The target was a transglutaminase from Alphaproteobacteria.

Target sequence: MDISIHHTTRYSYATPATHTVQHLRLTARDNAGQRIARWRVIGNGRDDLPVHTDAFGNIVRTLTMSDPHHELVVEVVGEVRTEDHAGILKGVDETMPAAMFSRTTALTAADNAIRDLATPIAPAVTKDAVDAAHQLMNRVRDAVAYVTGETDSDTTAAAALAAGAGVCQDHAHVMITAARLLGFPARYVSGYLAGEEVGEIYEASHAWAELFIDGLGWVGFDAANRVCPNERYVRIGCGLDYRGAAPIIGIRRGAGAESLTVEVAAMPMGEQNQSQDRRDLSERPNSS

Starting minibinder sequence: MSIVEKIIEEIESFGVDVEIEIEVKNKKGDVVMYNPIPVPPEILKYHKKYLKRQFKTVKDGDEVEVKIRDDDGKEAILKEKYKKER

Here is the predicted structure of the unmutated complex.
Amino acid sequence: MDISIHHTTRYSYATPATHTVQHLRLTARDNAGQRIARWRVIGNGRDDLPVHTDAFGNIVRTLTMSDPHHELVVEVVGEVRTEDHAGILKGVDETMPAAMFSRTTALTAADNAIRDLATPIAPAVTKDAVDAAHQLMNRVRDAVAYVTGETDSDTTAAAALAAGAGVCQDHAHVMITAARLLGFPARYVSGYLAGEEVGEIYEASHAWAELFIDGLGWVGFDAANRVCPNERYVRIGCGLDYRGAAPIIGIRRGAGAESLTVEVAAMPMGEQNQSQDRRDLSERPNSS
Amino acid sequence: MSIVEKIIEEIESFGVDVEIEIEVKNKKGDVVMYNPIPVPPEILKYHKKYLKRQFKTVKDGDEVEVKIRDDDGKEAILKEKYKKER
């Protein structure tokens, strides 16, 4: 599937910010399931931002603004070809061993409710780790309804489970927390989920979990959608939790009220769009 | 002693899980790298290899600051102007 990405984040300040440092985890990397045709990250009109690779393997660009500024605009423009590998991640230079991703964080600290969610899965892990991960994925989605406006970026896995409601970030955090209890190294993944129709403006920012499964490596599980990532998914970065994978994070000094606007388009490309080609043939019985 | 060797020695002196936070500024004062890294002690050899690669991208005269913290709030800070090693 060929996917076009256009992602604009605009911060506007009622009074000028005097110093801003933003870390941009917005650069996709090649892997066996995705080939980057072109990719640009633009911060306040600059496309030559300092770049490094962090310990999680993320490409990180840094935007520093030391003069007074009323606005900060970050743009991503990309094109990627994707393939379905049933959620299996291959062709990535893994900087650190999987064991690094067994660490608990404040956002992924377990409570008794998360232990109760995970415990019934434990017998399945030794029999069939892939099946156990699918069972866990479905239990997470059953326990946490997809509801916007009930959580924020600081909501812990335990709090999201207690609320029984959240978005993809919350599903990923609950999945990761429970998976680590079951002995899976697990990590938070950020990326895009493409729309199915040409020209559809879809809220494309997405998050899911990856679990390390002996014999397979890293395998993605999107509890929010009850599927392993497929060719609609564009992988950007990973971390121990949201904070390590956040597309834009940093510090700002001197500004008063901040207004944030985010526009994300992840659109299928091609002559007839691959998502149209996957539709039920009864919807297109004699069209050409 | 290289900055990487100093970082590793300091981590070893903690003897427990730490998080390190690397910040590099160029001569203009712009941040050119910010890298928070969890360090479980049992995989420290991978961090040494990673840090050697990371510091290949740092330029002579860049300001390097490394904060090392454990879960109890104990902190060590290494700060120097970078000199390339071979």

Nobody measured binding here; every structure and outcome below was computed.

The first trial, p.Pro40Leu, changed a binder loop proline that rested against the target's Arg103. The variant was predicted to gain affinity and became the baseline, the design on which further mutations were made. Leu40 stayed against Arg103 and also reached target Met100. The backbone of binder Val39 gained a hydrogen bond to Arg103, while binder Asp17 lost its salt bridge to it. Leucine probably helped by covering more nonpolar surface and letting the loop settle differently.

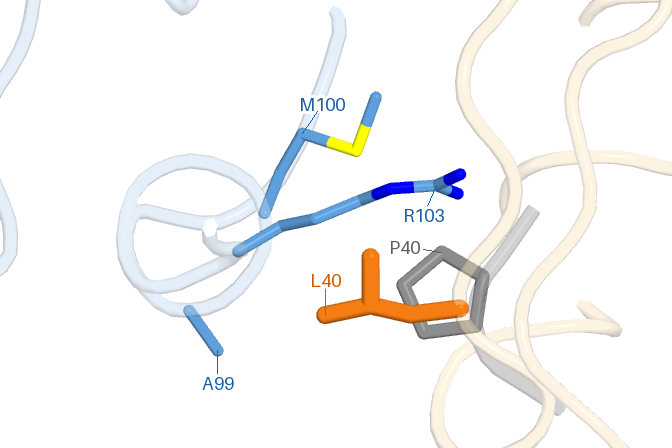
The p.Pro40Leu site, with the old side chain in gray, the new one in orange, and target Ala99, Met100 and Arg103 in blue. Here and below, any dashes link polar atoms that lie close in one sampled model; a bond that most other predictions lack is treated as absent in the text.

Next, p.Gln54Lys replaced a glutamine in the binder's second helix that hydrogen-bonded to the backbone of target Thr53. Carrying it, the binder was predicted to be no different from the baseline, so glutamine stayed. Lysine made the same hydrogen bond, which suggested that either long, polar donor could serve there.

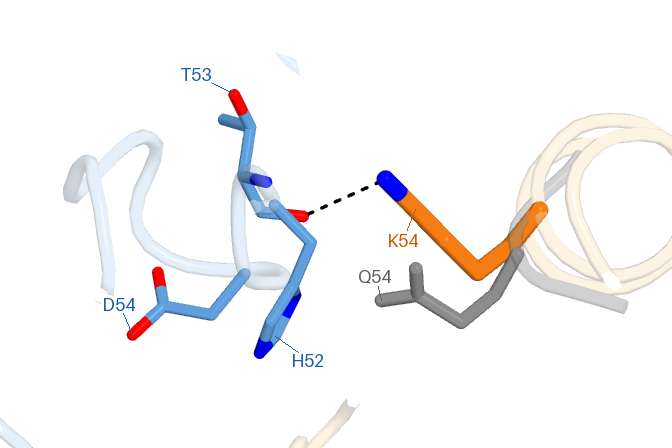
The p.Gln54Lys site beside target His52, Thr53 and Asp54.

With p.Asp30Ser, a binder loop gave up an aspartate that lay against target Thr64. The predicted strength of binding shrank sharply. Ser30 found no lasting partner, and neighboring Val31 shifted from target Val21 and Thr62 toward Pro50. New polar contacts elsewhere did not compensate. The aspartate may have been holding this whole loop in position.

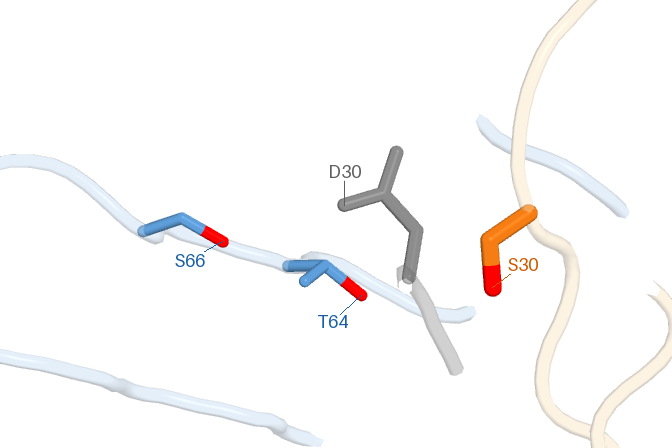
The p.Asp30Ser site with target Thr64 and Ser66.

The mutation p.Ile43Leu altered a binder loop residue that touched target Pro97 and Met100. Set against the baseline, the computed outcome was a loss. Leucine kept both contacts and even added target Ala99, so the contacts did not explain the result. Perhaps the beta-branched shape of isoleucine fitted the local structure better.

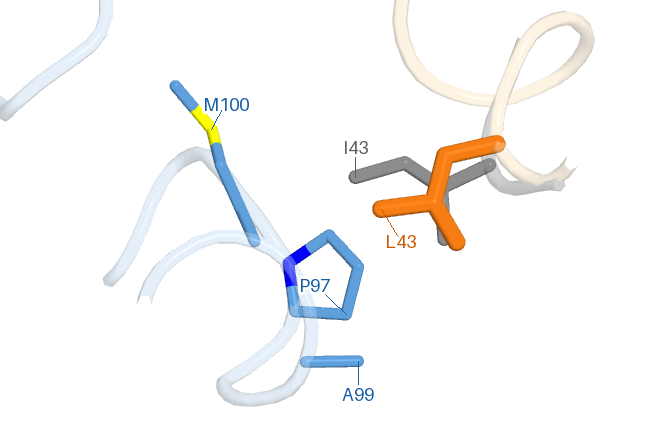
The p.Ile43Leu site with target Pro97, Ala99 and Met100.

In the binder's second strand, p.Asn35Lys replaced an asparagine that sat against target Asp54. With this change, the binder was expected to bind far worse, and it could no longer be placed on the target with confidence. A lysine near an aspartate might have seemed attractive, but the site may have had room only for a short side chain.

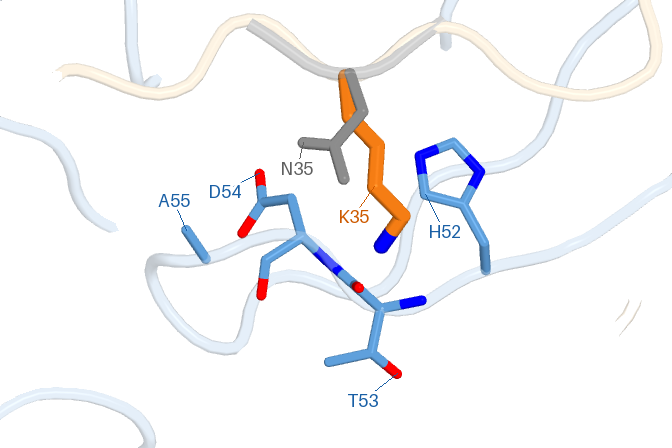
The p.Asn35Lys variant laid onto the baseline pose, with target His52, Thr53, Asp54 and Ala55.

Farther along that strand, p.Pro38Val changed a proline nestled among target Phe56, Met100, Arg103 and Leu240. The variant lost predicted affinity. Valine touched only Arg103 and Leu240, and the backbone hydrogen bonds from binder Val18 and Val39 to Arg103 disappeared, although the Asp17 salt bridge returned. The proline ring probably fitted this largely nonpolar patch while steadying the adjoining backbone.

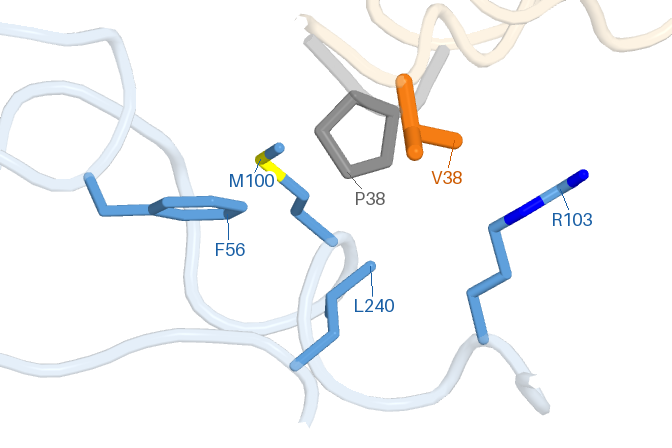
The p.Pro38Val site among target Phe56, Met100, Arg103 and Leu240.

The trial of p.Pro38Ala put a smaller residue in place of the same proline, facing the same patch. The resulting design was modelled as a weaker binder than the baseline. Alanine reached only target Arg103. Both replacements had let go of target Phe56 and Met100, consistent with a need for the ring's particular shape, and binder Pro38 was retained.

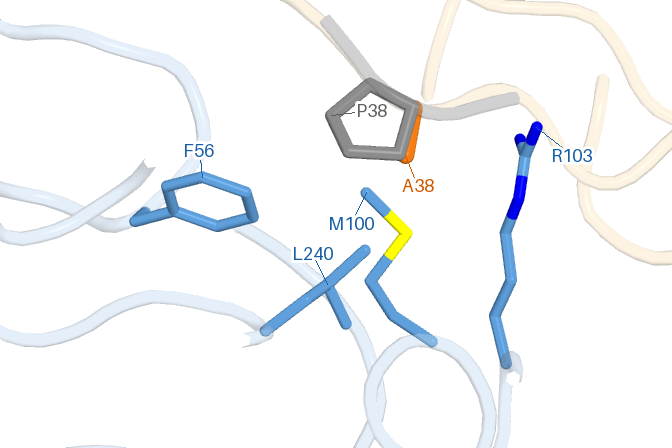
The p.Pro38Ala site among target Phe56, Met100, Arg103 and Leu240.

Two positions in the binder's second helix changed together in p.Tyr46Val + p.Gln54Leu. The tyrosine had leaned on target Pro97, and the glutamine had bonded to the backbone of target Thr53. Predicted binding grew stronger, and the pair entered the baseline. Val46 still met Pro97, whereas Leu54 only grazed Thr53. Elsewhere, binder Val31 gained a backbone hydrogen bond to target Thr62 and binder Asp71 a salt bridge to target Arg103, while binder Ile43 drew away from target Met100. The aromatic ring and the glutamine's hydrogen bond both seemed dispensable, but neither mutation could be credited alone.

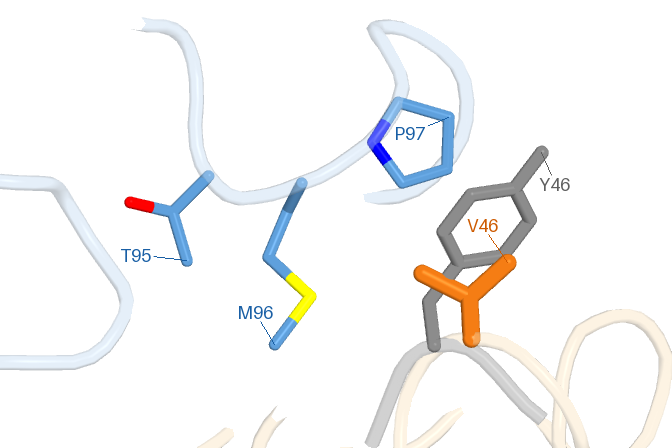
The p.Tyr46Val site with target Thr95, Met96 and Pro97.

Another pair, p.Tyr34Asn + p.Ile37Val, fell in the binder's second strand. Tyr34 had packed against target His23 and made a backbone hydrogen bond to target His52, and Ile37 had covered target Ala55. Relative to the baseline, the predicted outcome was a large loss. No reliable binding arrangement emerged. Both mutations trimmed side chains that faced the target, so lost packing was a plausible cause, though this trial could not apportion it.

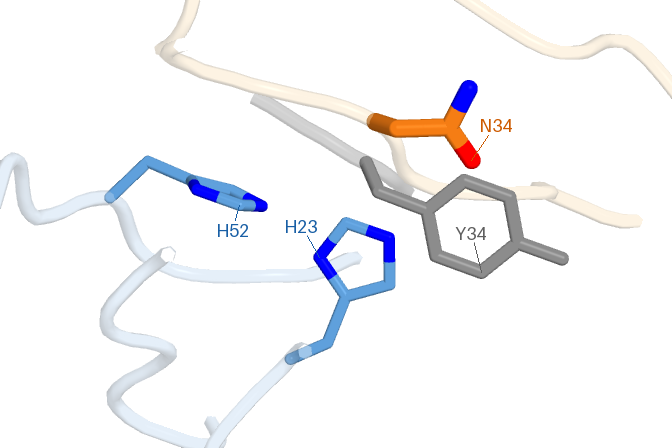
The p.Tyr34Asn site with target His23 and His52.

On its own, p.Ile37Phe enlarged the binder residue over target Ala55. With this mutation, the binder was predicted to bind better, and it became the baseline. Phe37 still lay on Ala55, and the contact changes came elsewhere. Binder Asp30 gained a hydrogen bond to target Ser66, binder Asn35 reached target His52, and the backbone bond to target Thr62 passed from binder Val31 to Val32. Backbone bonds from binder Val18 to target Arg103 and from binder Tyr34 to target His52 were lost. The broader ring may have reseated the strand more favorably.

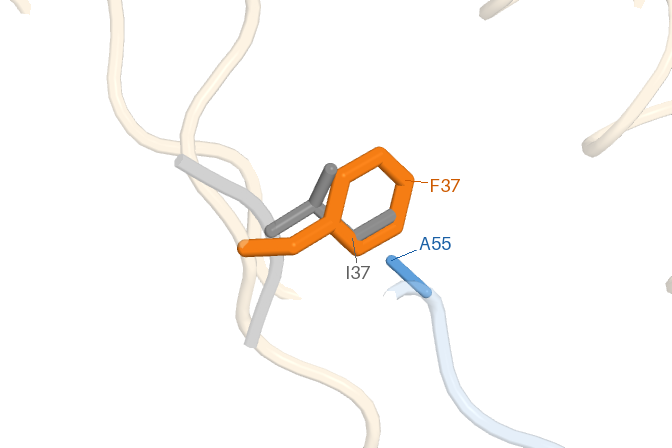
The p.Ile37Phe site next to target Ala55.

The charge reversals p.Glu12Lys + p.Glu42Lys affected the binder's first helix and a loop, where neither glutamate had a persistent target contact. The variant was computed to lose affinity. The lysines made no steady contact either, yet the newly acquired contacts of binder Asp30, Val32 and Asn35 vanished, while Asn35 bonded to the backbone of target Ala55 and Phe37 reached target Phe56. An indirect electrostatic effect was possible, but it could not be assigned to either mutation.

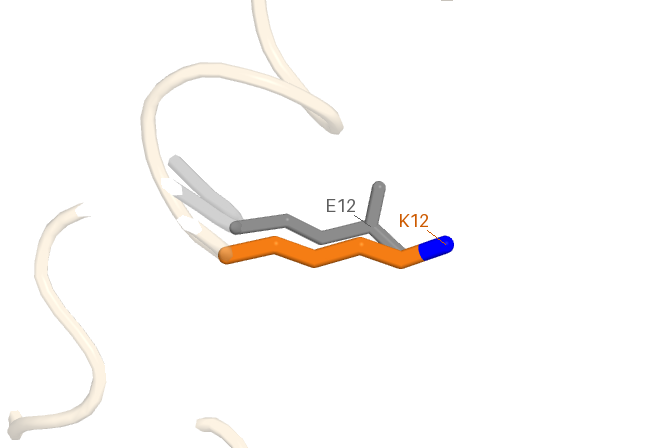
The p.Glu12Lys site, with no target residue close enough to be drawn.

In p.Val31Arg, the residue replaced was a binder loop valine that touched target Val21 and hydrogen-bonded through its backbone to target Thr64. Carrying arginine, the design was predicted to be a much weaker binder than the baseline. Its position on the target became uncertain. A long, charged side chain was probably hard to accommodate where a compact, nonpolar one had met another valine.

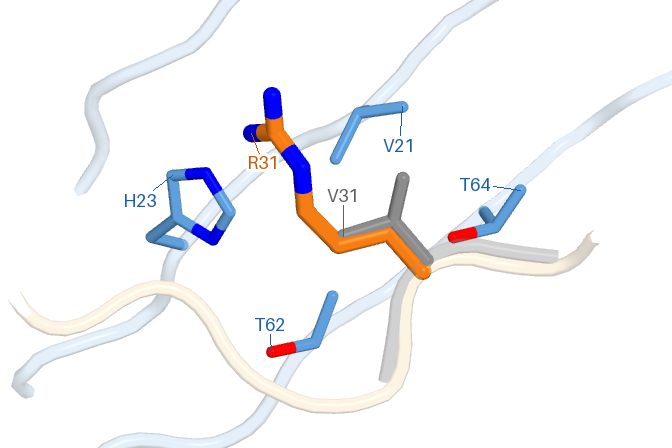
The p.Val31Arg variant laid onto the baseline pose, with target Val21, His23, Thr62 and Thr64.

The mutation p.Tyr34Gln exchanged the binder's ring against target His23 for a flexible amide. Modelled binding strength fell steeply, and there was no trustworthy complex to inspect. Here position 34 had changed alone, which suggested that losing the ring could also have been enough to account for the earlier result with p.Tyr34Asn + p.Ile37Val.

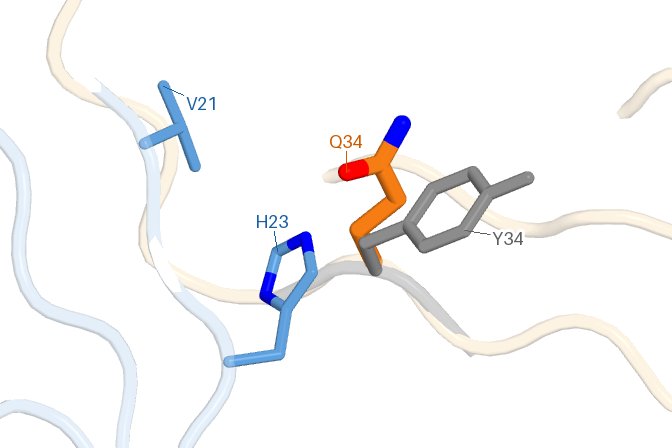
The p.Tyr34Gln variant laid onto the baseline pose, with target Val21 and His23.

Then p.Pro36Arg replaced a proline in the binder's second strand that only brushed target Phe56. Compared with the baseline, the predicted result was a heavy loss. The binder had no well-defined placement, and so slight an original contact could hardly explain that. The proline may have set the strand's shape, or the added bulk and charge may have been poorly tolerated.

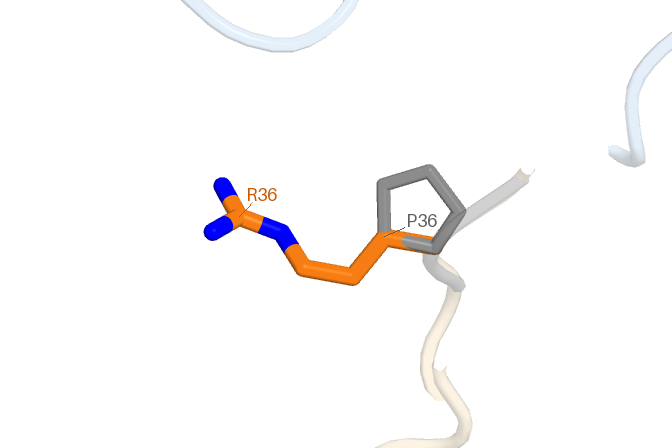
The p.Pro36Arg variant laid onto the baseline pose, with no target residue near enough to be drawn.

With p.Met33Gln, a binder methionine lying against target His52 became a polar residue of similar length. The binder was then expected to bind worse. Gln33 still touched His52, and binder Tyr34 recovered its backbone bond to that histidine. However, binder Asp30, Val32 and Asn35 lost their respective contacts with target Ser66, Thr62 and His52. Methionine's nonpolar surface probably suited the histidine ring better and helped keep the strand seated.

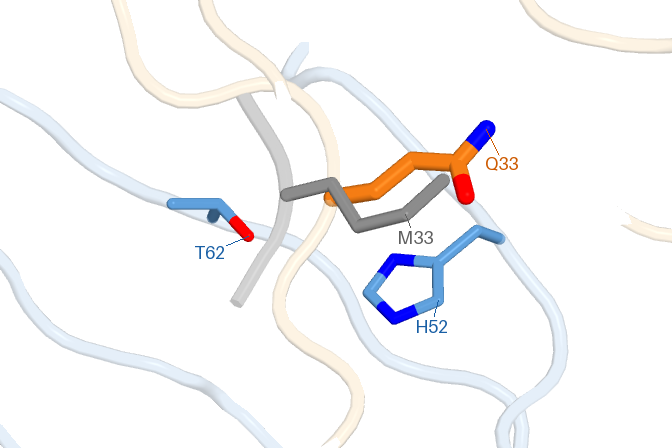
The p.Met33Gln site with target His52 and Thr62.

The mutation p.Tyr34Phe removed just the hydroxyl from the binder's ring against target His23. The variant was predicted to keep the affinity of the baseline, and tyrosine stayed. Phenylalanine packed against His23 as tyrosine had. Taken with the amide replacements, this pointed to the aromatic ring as the important feature, with the hydroxyl adding little.

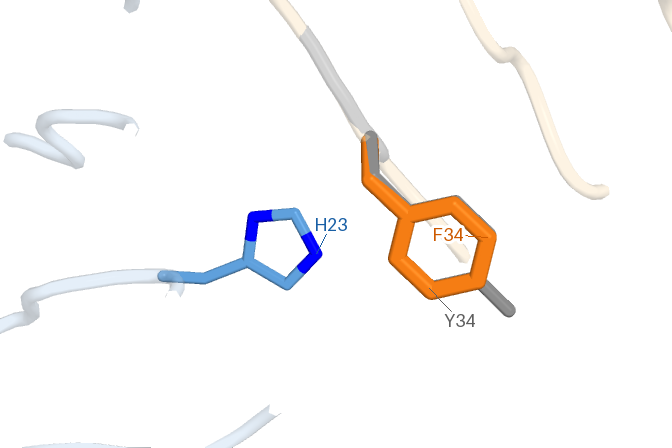
The p.Tyr34Phe site beside target His23.

In the binder's fourth strand, p.Lys81Thr changed a lysine with no regular partner on the target. This design was modelled as binding no differently from the baseline, and the mutation was not carried forward. Threonine likewise made no lasting contact, so the position probably mattered little to the interface.

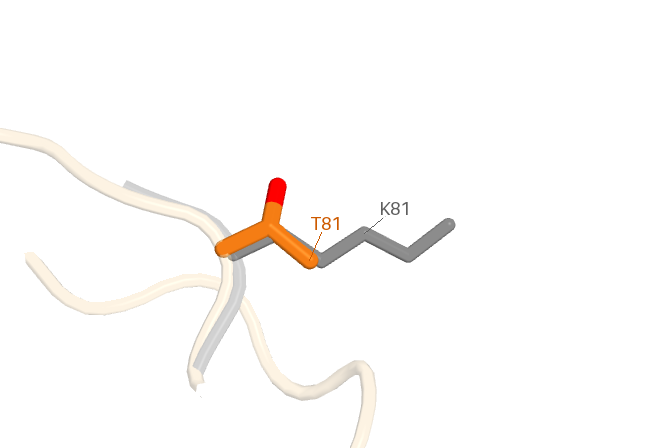
The p.Lys81Thr site, with no target residue close enough to be drawn.

The best design overall carried p.Ile37Phe + p.Pro40Leu + p.Tyr46Val + p.Gln54Leu. It was predicted to bind far better than the starting design, with a confidently modelled interface.

Final sequence: MSIVEKIIEEIESFGVDVEIEIEVKNKKGDVVMYNPFPVLPEILKVHKKYLKRLFKTVKDGDEVEVKIRDDDGKEAILKEKYKKER

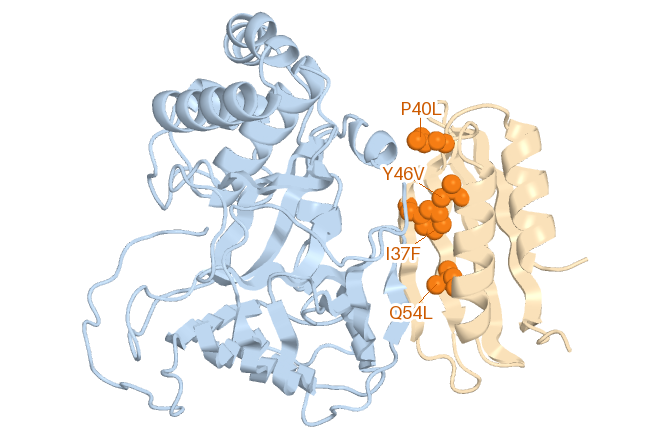
The whole final complex, with the target in pale blue, the binder in pale orange, and side chains that differ from the start as orange spheres.

For this target, the predictions favored an interface built around binder residues 30 to 40. In the loop leading into the strand, they preferred Asp30 against target Thr64 and Ser66, and a compact, nonpolar Val31 against target Val21. Along the strand, they favored nonpolar Met33 on target His52, either tyrosine or phenylalanine at 34 on target His23, short, neutral Asn35 beside target His52 and Asp54, proline at 36, and a broad phenylalanine at 37 over target Ala55. Around target Met100 and Arg103, the preferred binder residues were Pro38 and Leu40, with Ile43 nearby on target Pro97.

The binder's second helix completed the modelled interface. Its His47 and Tyr50 lay against target Met96, and Tyr50 also bonded to the target backbone at Thr53 and Ala55, though neither binder position was varied. The nonpolar Val46 and Leu54 of that helix were favored as a pair, with Leu54 ending up against target His52. The predictions argued against long, positively charged side chains at binder positions 31, 35 and 36, amides at 33 or 34, serine at 30, valine or alanine at 38, leucine at 43, and turning both Glu12 and Glu42 into lysines.